The surface this nanobody covers on its target, a bacterial ketosteroid isomerase-like protein, is a cluster of phenylalanines flanked by a histidine-bearing helix and a short, partly hydrophobic helix near the end of the chain.

Target sequence: MENAIAGLARRYFDAFQAADRAAMEALLAPDFTFTSPFDDHISREAYFTRCWPHAGSFRFRDDKAIFVDGSNCVIVYETEGKSGGTFRNAELFRFADGQLRSIDVFFGFIPKEILKQSD

Starting nanobody: QLQLVESGGGLVQAGGSMRLSCAASGTISDYIMGWHRQAPGKQRELVAKIFFDLTLYDDSVKGRFTISRDNTKNTVYLQMNSLKVEDTAVYYCAARPFYFADGKYWGQGTQVTVSS

Predicted structure:
């Protein structure tokens, strides 16, 4: 049986991949914050305005590495773009009361190399 | 759905300068923004790209053109100096999510004509 925190983390990725807004709203705490190289502690509302428009735009591979410690986990994952492009990231998820309280995103790629890719 | 509108094009004498602007309908901070150009009878070609504070230029414009952006205004700029007749083209603003190689948004273009 999969750890309950790992199960919640997979539900996040499933909801994002399926662009399932209702599922994501149920998973994110009211005081949820999101941090990435683009955004620093943006609110739940800002997440749905700035990040959510990318939902459904790519697939997450099934072979995620999930490391759980208490009610937190780190997920290392790989994606596929619609034209076969891929990247890898790590994300730190913090849960409380069965809801996701925060995500910190760490790029597993070099921004300059992404910039060099053919258009 | 991101929409892009270019402005600033027109007629300029060789050796002159011109600044193009590209207004986006939404947040551009997590896009690779760029300028492309298409001269008559030629394929559209990359001019410059910007991602975060990193830039990349086609060799033909290095040292003469500068791409920049203002994320608070959702606007991208192309400063074109020391213009040559060969720079005559329709210039297009482009936005690509960093995770898509072929998923781009394009503006309608603005004409730049460099006369000798």
């Amino acid at each position: 049986m999969e750890n309950a925190i790992a199960g919640l983390a997979r539900r996040y990725f499933d909801a994002f991949q399926a662009a399932d807004r209702a599922a994501m709203e149920a998973l994110l705490a009211p005081d949820f914050t999101f941090t990435s190289p683009f955004d620093d502690h943006i609110s739940r509302e800002a997440y749905f305005t700035r990040c959510w428009p990318h939902a459904g735009s790519f697939r997450f591979r099934d072979d995620k590495a999930i490391f759980v410690d208490g009610s937190n986990c780190v997920i290392v994952y790989e994606t596929e773009g619609k034209s076969g492009g891929t990247f890898r990231n790590a994300e730190l998820f913090r849960f409380a009361d069965g809801q996701l309280r925060s995500i910190d995103v760490f790029f597993g790629f070099i921004p300059k190399e992404i910039l060099k890719q053919s258009d | 759905q991101l929409q892009l509108v270019e402005s600033g094009g027109g007629l300029v004498q060789a050796g002159g300068s011109m600044r193009l602007s590209c207004a986006a309908s939404g947040t551009i901070s997590d896009y690779i923004m760029g300028w492309h150009r298409q001269a008559p009878g030629k394929q559209r070609e990359l001019v410059a790209k910007i991602f975060f504070d990193l830039t990349l230029y086609d060799d033909s414009v290095k040292g003469r053109f500068t791409i920049s952006r203002d994320n608070t205004k959702n606007t991208v700029y192309l400063q074109m100096n020391s213009l040559k007749v060969e720079d005559t083209a329709v210039y297009y603003c482009a936005a690509r999510p960093f995770y898509f190689a072929d998923g781009k948004y394009w503006g309608q273009g603005t004409q730049v004509t460099v006369s000798s």

Every structure and binding outcome here comes from computation rather than experiment. Residues are numbered sequentially along each chain, not by an antibody scheme, and each variant is built on the best design so far.

Problem: The binder's Lys49, in CDR2, forms a salt bridge with the target's Asp119 and hydrogen bonds to the backbone of Leu115 and Gln117. Binder Leu54 rests on target Pro111 and Lys112. Is K49E+L54R a favourable change?

Solution: No, it is predicted to be highly unfavourable, and no reliable pose emerges. Glutamate may be repelled by the target's Asp119, though the arginine could share the blame.

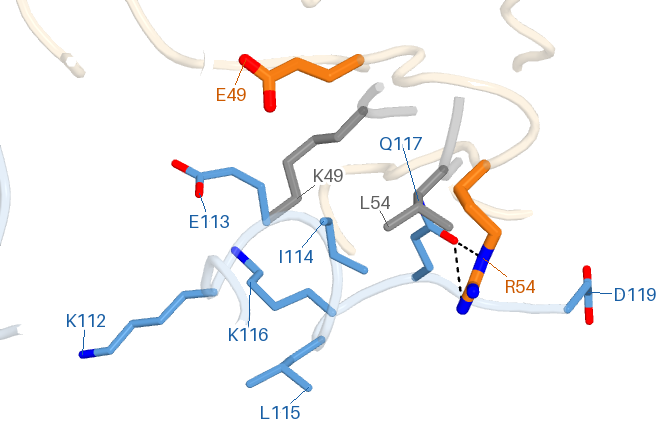
K49E+L54R near target Lys112, Leu115 and Asp119, with old side chains in gray, new ones in orange and target residues in blue. Throughout, dashed lines are the polar contacts of just the one model drawn; the text counts only contacts that most of the models share.

Problem: The binder's Phe98, in CDR3, sits against target Phe38, Phe87 and Phe109, while its Ile32, in CDR1, grazes target Ile114 and Leu115. Does I32Y+F98M bind better or worse than the starting design?

Solution: Much worse; predicted binding drops, and the pose is uncertain. Methionine may fit the aromatic cluster poorly, or tyrosine may crowd the helix.

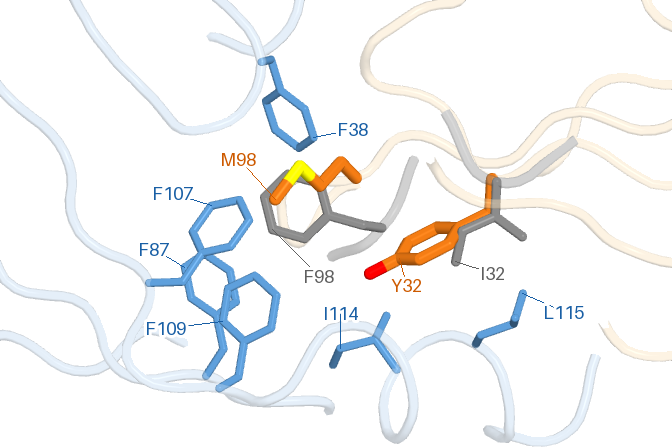
I32Y+F98M overlaid on the earlier design's pose, with target Phe38, Phe87, Phe109 and Leu115.

Problem: Next to Phe98 and its aromatic contacts, the binder's Tyr99 hydrogen bonds to target His54 and touches Ser57, Phe58 and Phe87. How is binding affected by F98T+Y99W?

Solution: Very negatively, in a prediction that cannot place the binder reliably. Threonine removes a ring and tryptophan removes the tyrosine hydroxyl, and either loss could matter.

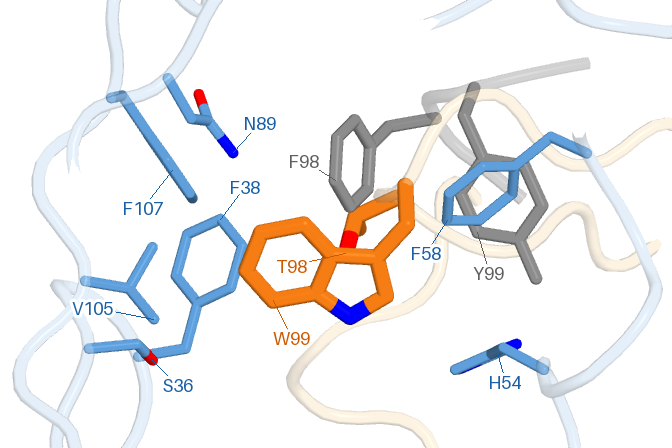
F98T+Y99W with target Phe38, His54, Phe58 and Phe107.

Problem: The binder's Phe52, in CDR2, lies against target Pro37, Phe38, Phe107 and Pro111. Would it bind better or worse after F52L?

Solution: Neither, binding is expected to be similar, so the starting design stays. Leucine loses the target's Phe107 but keeps the other partners, suggesting that a medium-sized hydrophobic side chain is enough here.

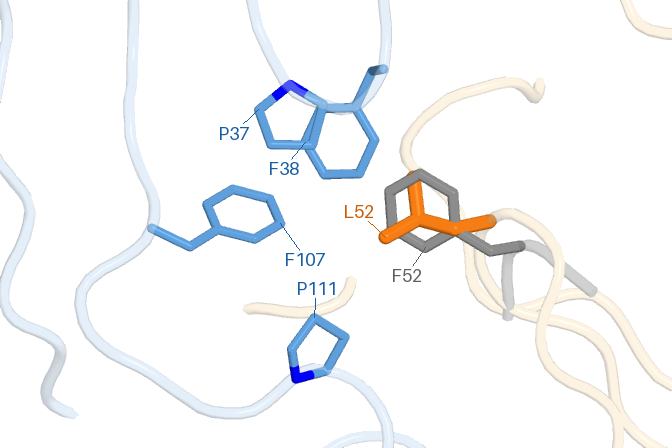
F52L among target Pro37, Phe38, Phe107 and Pro111.

Problem: In CDR1, the binder's Asp30 touches target Phe38 and hydrogen bonds to His54. Its Ile32 skims the short helix, and its Phe52 covers the patch around target Pro37. If we make D30N+I32V+F52A, do we lose affinity?

Solution: Yes, predicted affinity falls. In the binder, Asn30 touches the histidine without a hydrogen bond, Val32 stays marginal, and Ala52 reaches only target Phe38. These losses probably outweigh new hydrogen bonds from binder Arg96 and Lys104 to the target's tail.

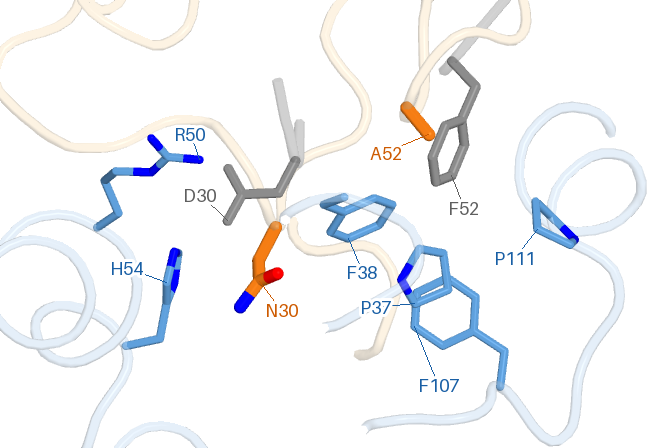
D30N and F52A with target Pro37, Phe38, His54 and Pro111.

Problem: The binder's Lys49 holds both the target's Asp119 and the nearby backbone. Is K49R, which keeps the positive charge, favourable for binding?

Solution: No, it is predicted to be unfavourable, with no dependable pose. Charge alone seems insufficient: arginine's broad guanidinium group may not fit where lysine's compact amine does.

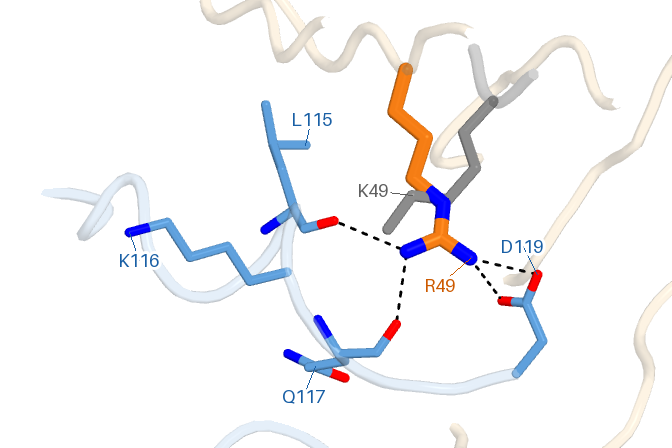
K49R beside target Leu115, Gln117 and Asp119.

Problem: The binder's Phe52 and Phe98 both touch target Phe38, and the latter also meets Phe87 and Phe109. Does F52L+F98W bind better or worse than the best design so far?

Solution: Better; predicted binding improves, and both replacements carry forward. Binder Leu52 touches target Phe38 and Pro111, while Trp98 keeps the old ring's partners. Since F52L alone is neutral, tryptophan probably supplies the gain by covering the aromatic cluster more fully.

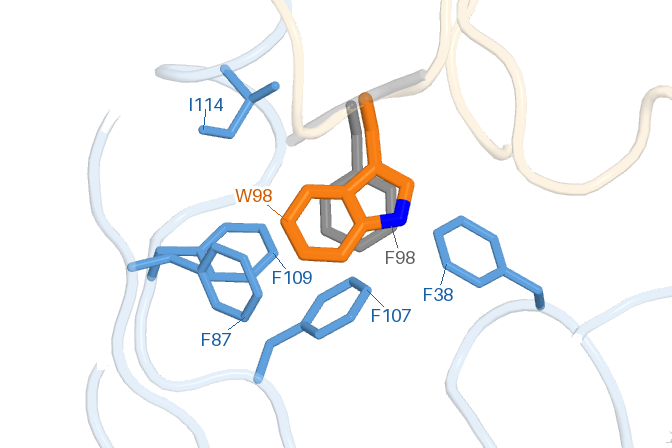
F98W among target Phe38, Phe87, Phe107, Phe109 and Ile114.

Problem: The binder's Ser29, in CDR1, only brushes target Phe38 and Asp39. Its Phe51, in CDR2, nestles among target Phe38, Pro111, Ile114 and Leu115. How is binding affected by S29D+F51G?

Solution: Very negatively, according to the prediction, and the pose is unresolved. Glycine probably leaves a hydrophobic hollow unfilled, and the new aspartate may also repel target Asp39.

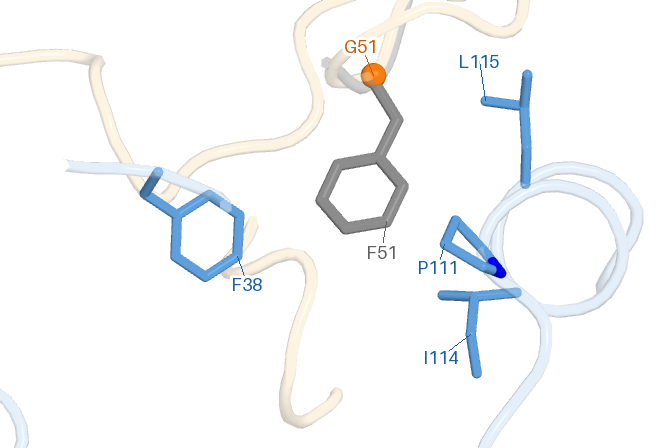
F51G overlaid on the earlier design's pose, with target Phe38, Pro111, Ile114 and Leu115.

Problem: The binder's Asp30 now leans on target Phe38 and His54, still hydrogen bonding to the histidine. Would binding be better or worse after D30E?

Solution: Better, as modelled, and the replacement is kept. Binder Glu30 touches the same residues but loses the hydrogen bond and approaches the target's like-charged Asp39. Binder Lys49 gains packing against target Asp119, yet the contacts do not clearly explain the improvement.

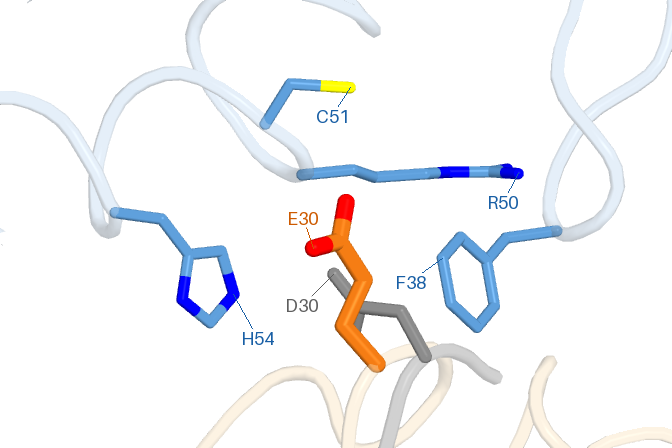
D30E near target Phe38, Arg50 and His54.

Problem: The binder's Trp98 presses against target Phe38, Phe87 and Phe109. If we make W98I, do we lose affinity?

Solution: Yes, predicted affinity falls steeply, leaving no trustworthy pose. Isoleucine is hydrophobic too, so this single replacement suggests that the cluster needs a broad, flat ring.

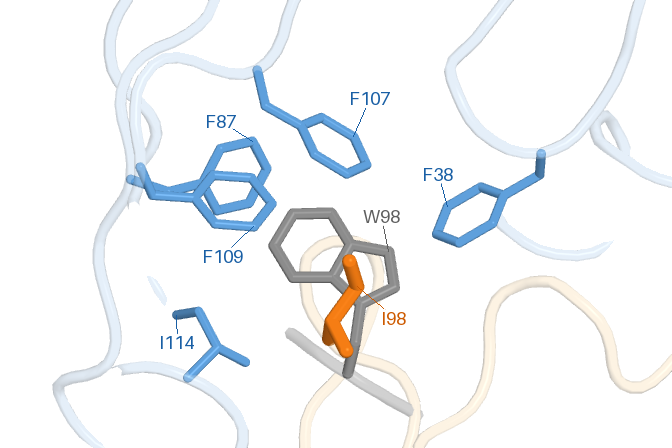
W98I with target Phe38, Phe87 and Phe109.

Problem: The binder's Phe51 spans target Phe38 and the short helix, while its Phe100 and Ala101, in CDR3, hardly reach target Ser83 and Gly84. Is F51I+F100H+A101S a favourable change?

Solution: No, the prediction is unfavourable. Binder Ile51 keeps target Phe38 and Leu115 but loses Pro111 and Ile114, and the new CDR3 residues remain peripheral. Reduced packing at position 51 is a plausible cause, although it is not isolated and binder Trp98 gains contacts.

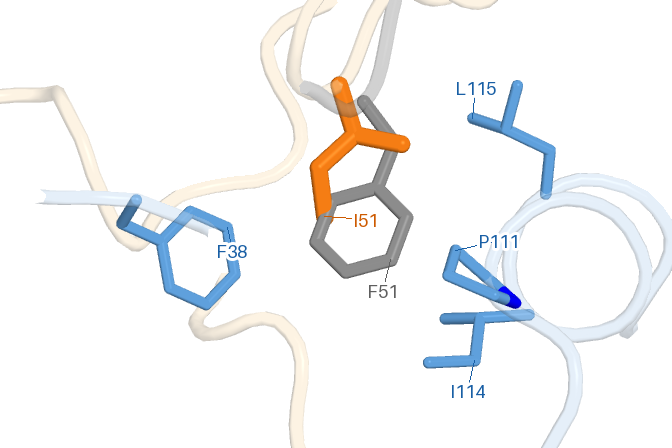
F51I beside target Phe38, Pro111, Ile114 and Leu115.

Problem: The binder's Ile32 makes only glancing contact with the short helix, as its Phe100 and Ala101 do with the target's Ser83 loop. Does I32V+F100D+A101T bind better or worse than the best design so far?

Solution: Better; computed binding improves, and all three carry forward. Binder Asp100 hydrogen bonds to target Ser83, binder Thr101 meets target Gln117, and the valine changes little. The binder's Trp98 also reaches target Phe58 and Ile114, and its Arg96 bonds to that isoleucine's backbone. Small polar side chains may suit this polar rim.

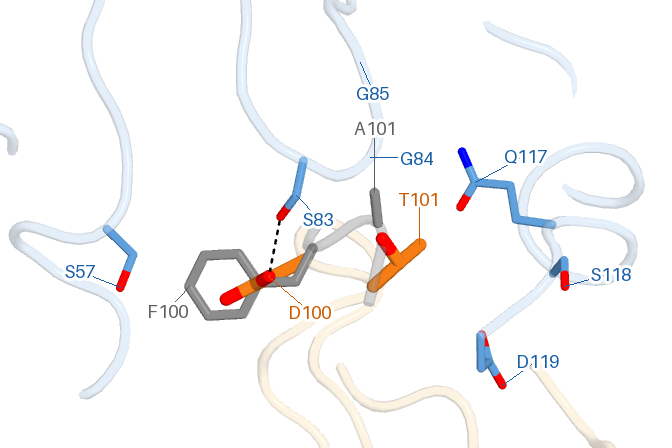
F100D and A101T near target Ser83, Gly84 and Gln117.

Problem: The binder's Glu30 touches target Phe38 and His54, and its Leu54 touches target Pro111 and Lys112. In CDR3, Thr101 and Asp102 meet target Gln117 and Ser83, respectively. How is binding affected by E30D+L54A+T101P+D102T?

Solution: Negatively, as predicted. In the binder, Asp30 regains its histidine hydrogen bond and Ala54 keeps leucine's partners, but Pro101 and Thr102 make little contact, and Asp100 loses its bond to target Ser83. A looser rim and the reversal of the helpful D30E could both contribute.

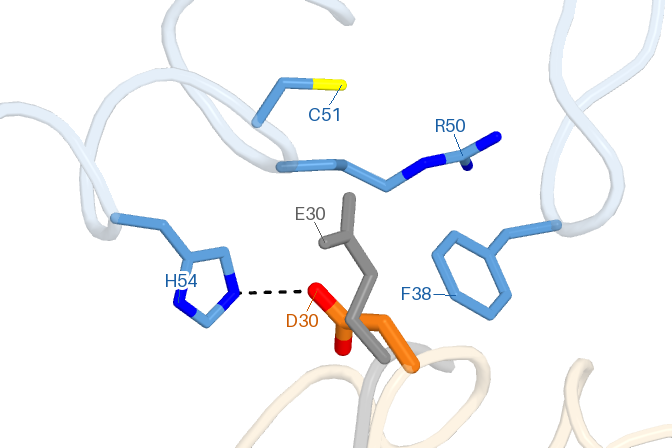
E30D with target Phe38, Arg50 and His54.

Problem: The binder's Tyr31, in CDR1, rests on target His54, while its Pro97, in CDR3, has no consistent partner. Its Leu54 still sits on the short helix, and its Asp102 on target Ser83. Would it bind better or worse after Y31R+L54A+P97L+D102T?

Solution: Better, by prediction, and all four are kept. In the binder, Arg31 makes no stable contact, Leu97 and Thr102 only graze the target, and Ala54 stays on the helix. Elsewhere its Ser29 gains a hydrogen bond to target Arg50, and its Val32 and Leu52 gain packing while Thr27 and Leu56 lose some. The loops may settle differently, but no single replacement can take the credit.

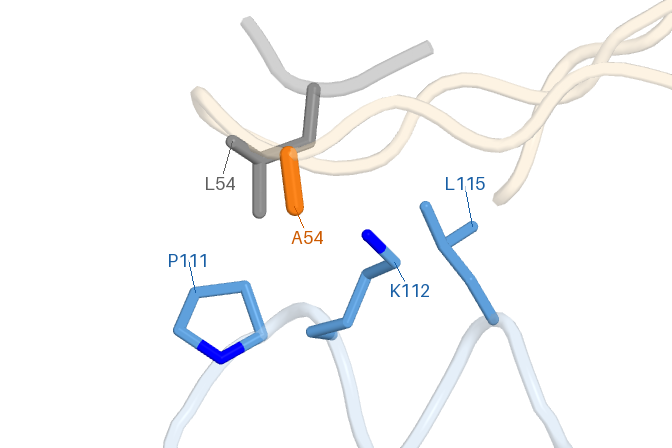
L54A beside target Pro111, Lys112 and Leu115.

Problem: The binder's Glu30 contacts target Phe38 and His54, and its Phe51 fills the hollow beside the short helix. Its Leu56, in CDR2, touches target Leu115, and its Thr101 touches target Gln117 and Asp119. If we make E30D+F51L+L56R+T101P, do we lose affinity?

Solution: Yes, modelled affinity falls. Binder Leu51 and Arg56 keep their predecessors' partners and Asp30 bonds to the histidine, but Pro101 scarcely engages, and binder Ser29 and Thr55 lose hydrogen bonds. E30D and T101P again appear together in a setback, which casts suspicion on them without clearing the others.

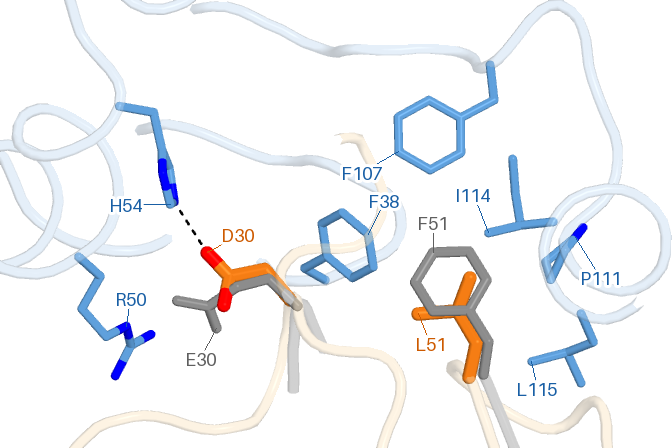
E30D and F51L with target Phe38, His54, Pro111 and Leu115.

Problem: Along CDR2, Lys49 pairs with target Asp119, Ile50 brushes target Leu115, and the binder's Phe51 and Ala54 lie against the short helix. Is K49M+I50Y+F51W+A54L favourable for binding?

Solution: No, it is predicted to be strongly unfavourable, without a convincing pose. Methionine cannot form the salt bridge, and the larger rings may crowd the site, though these effects cannot be separated.

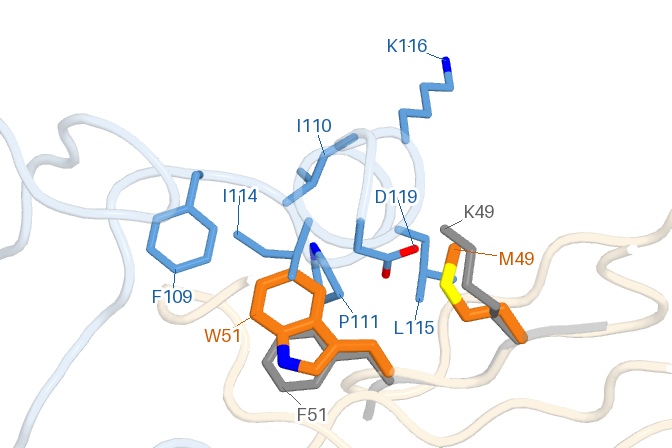
K49M and F51W overlaid on the earlier design's pose, with target Pro111, Ile114, Leu115 and Asp119.

The best design overall carries D30E+Y31R+I32V+F52L+L54A+P97L+F98W+F100D+A101T+D102T. It is predicted to bind far better than the starting nanobody, with a confidently modelled interface.

Final sequence: QLQLVESGGGLVQAGGSMRLSCAASGTISERVMGWHRQAPGKQRELVAKIFLDATLYDDSVKGRFTISRDNTKNTVYLQMNSLKVEDTAVYYCAARLWYDTTGKYWGQGTQVTVSS

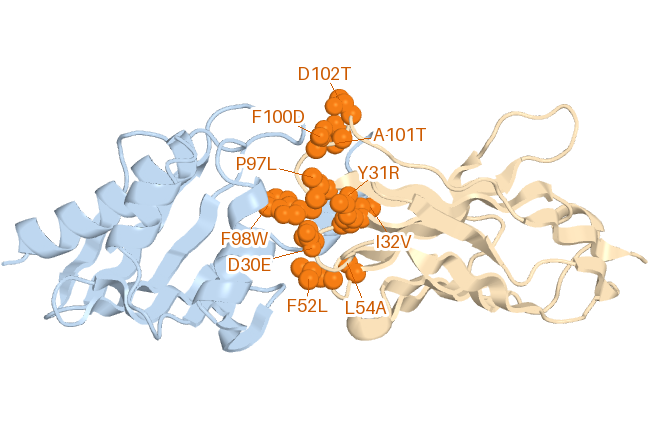
The whole final complex, with the target in pale blue, the binder in pale orange and side chains that differ from the start as orange spheres.

Against this target, the predictions favor a hydrophobic centre built around its Phe38. Binder position 98 does best with tryptophan against the phenylalanine cluster, and every variant without a ring there fares far worse. Position 51 appears to prefer phenylalanine, although its alternatives all come with other replacements. Leucine suffices at 52, and alanine is tolerated at 54.

Around that centre, they favor well-fitted polar contacts: binder Lys49, Arg96 and Lys104 for the target's Asp119, binder Tyr99 and Glu30 at the target's His54, and probably small polar residues at binder positions 100 and 101. They argue against replacing the binder's Lys49, even with arginine, and against shortening its Glu30 to aspartate. More tentatively, they discourage alanine at 52 and proline at 101.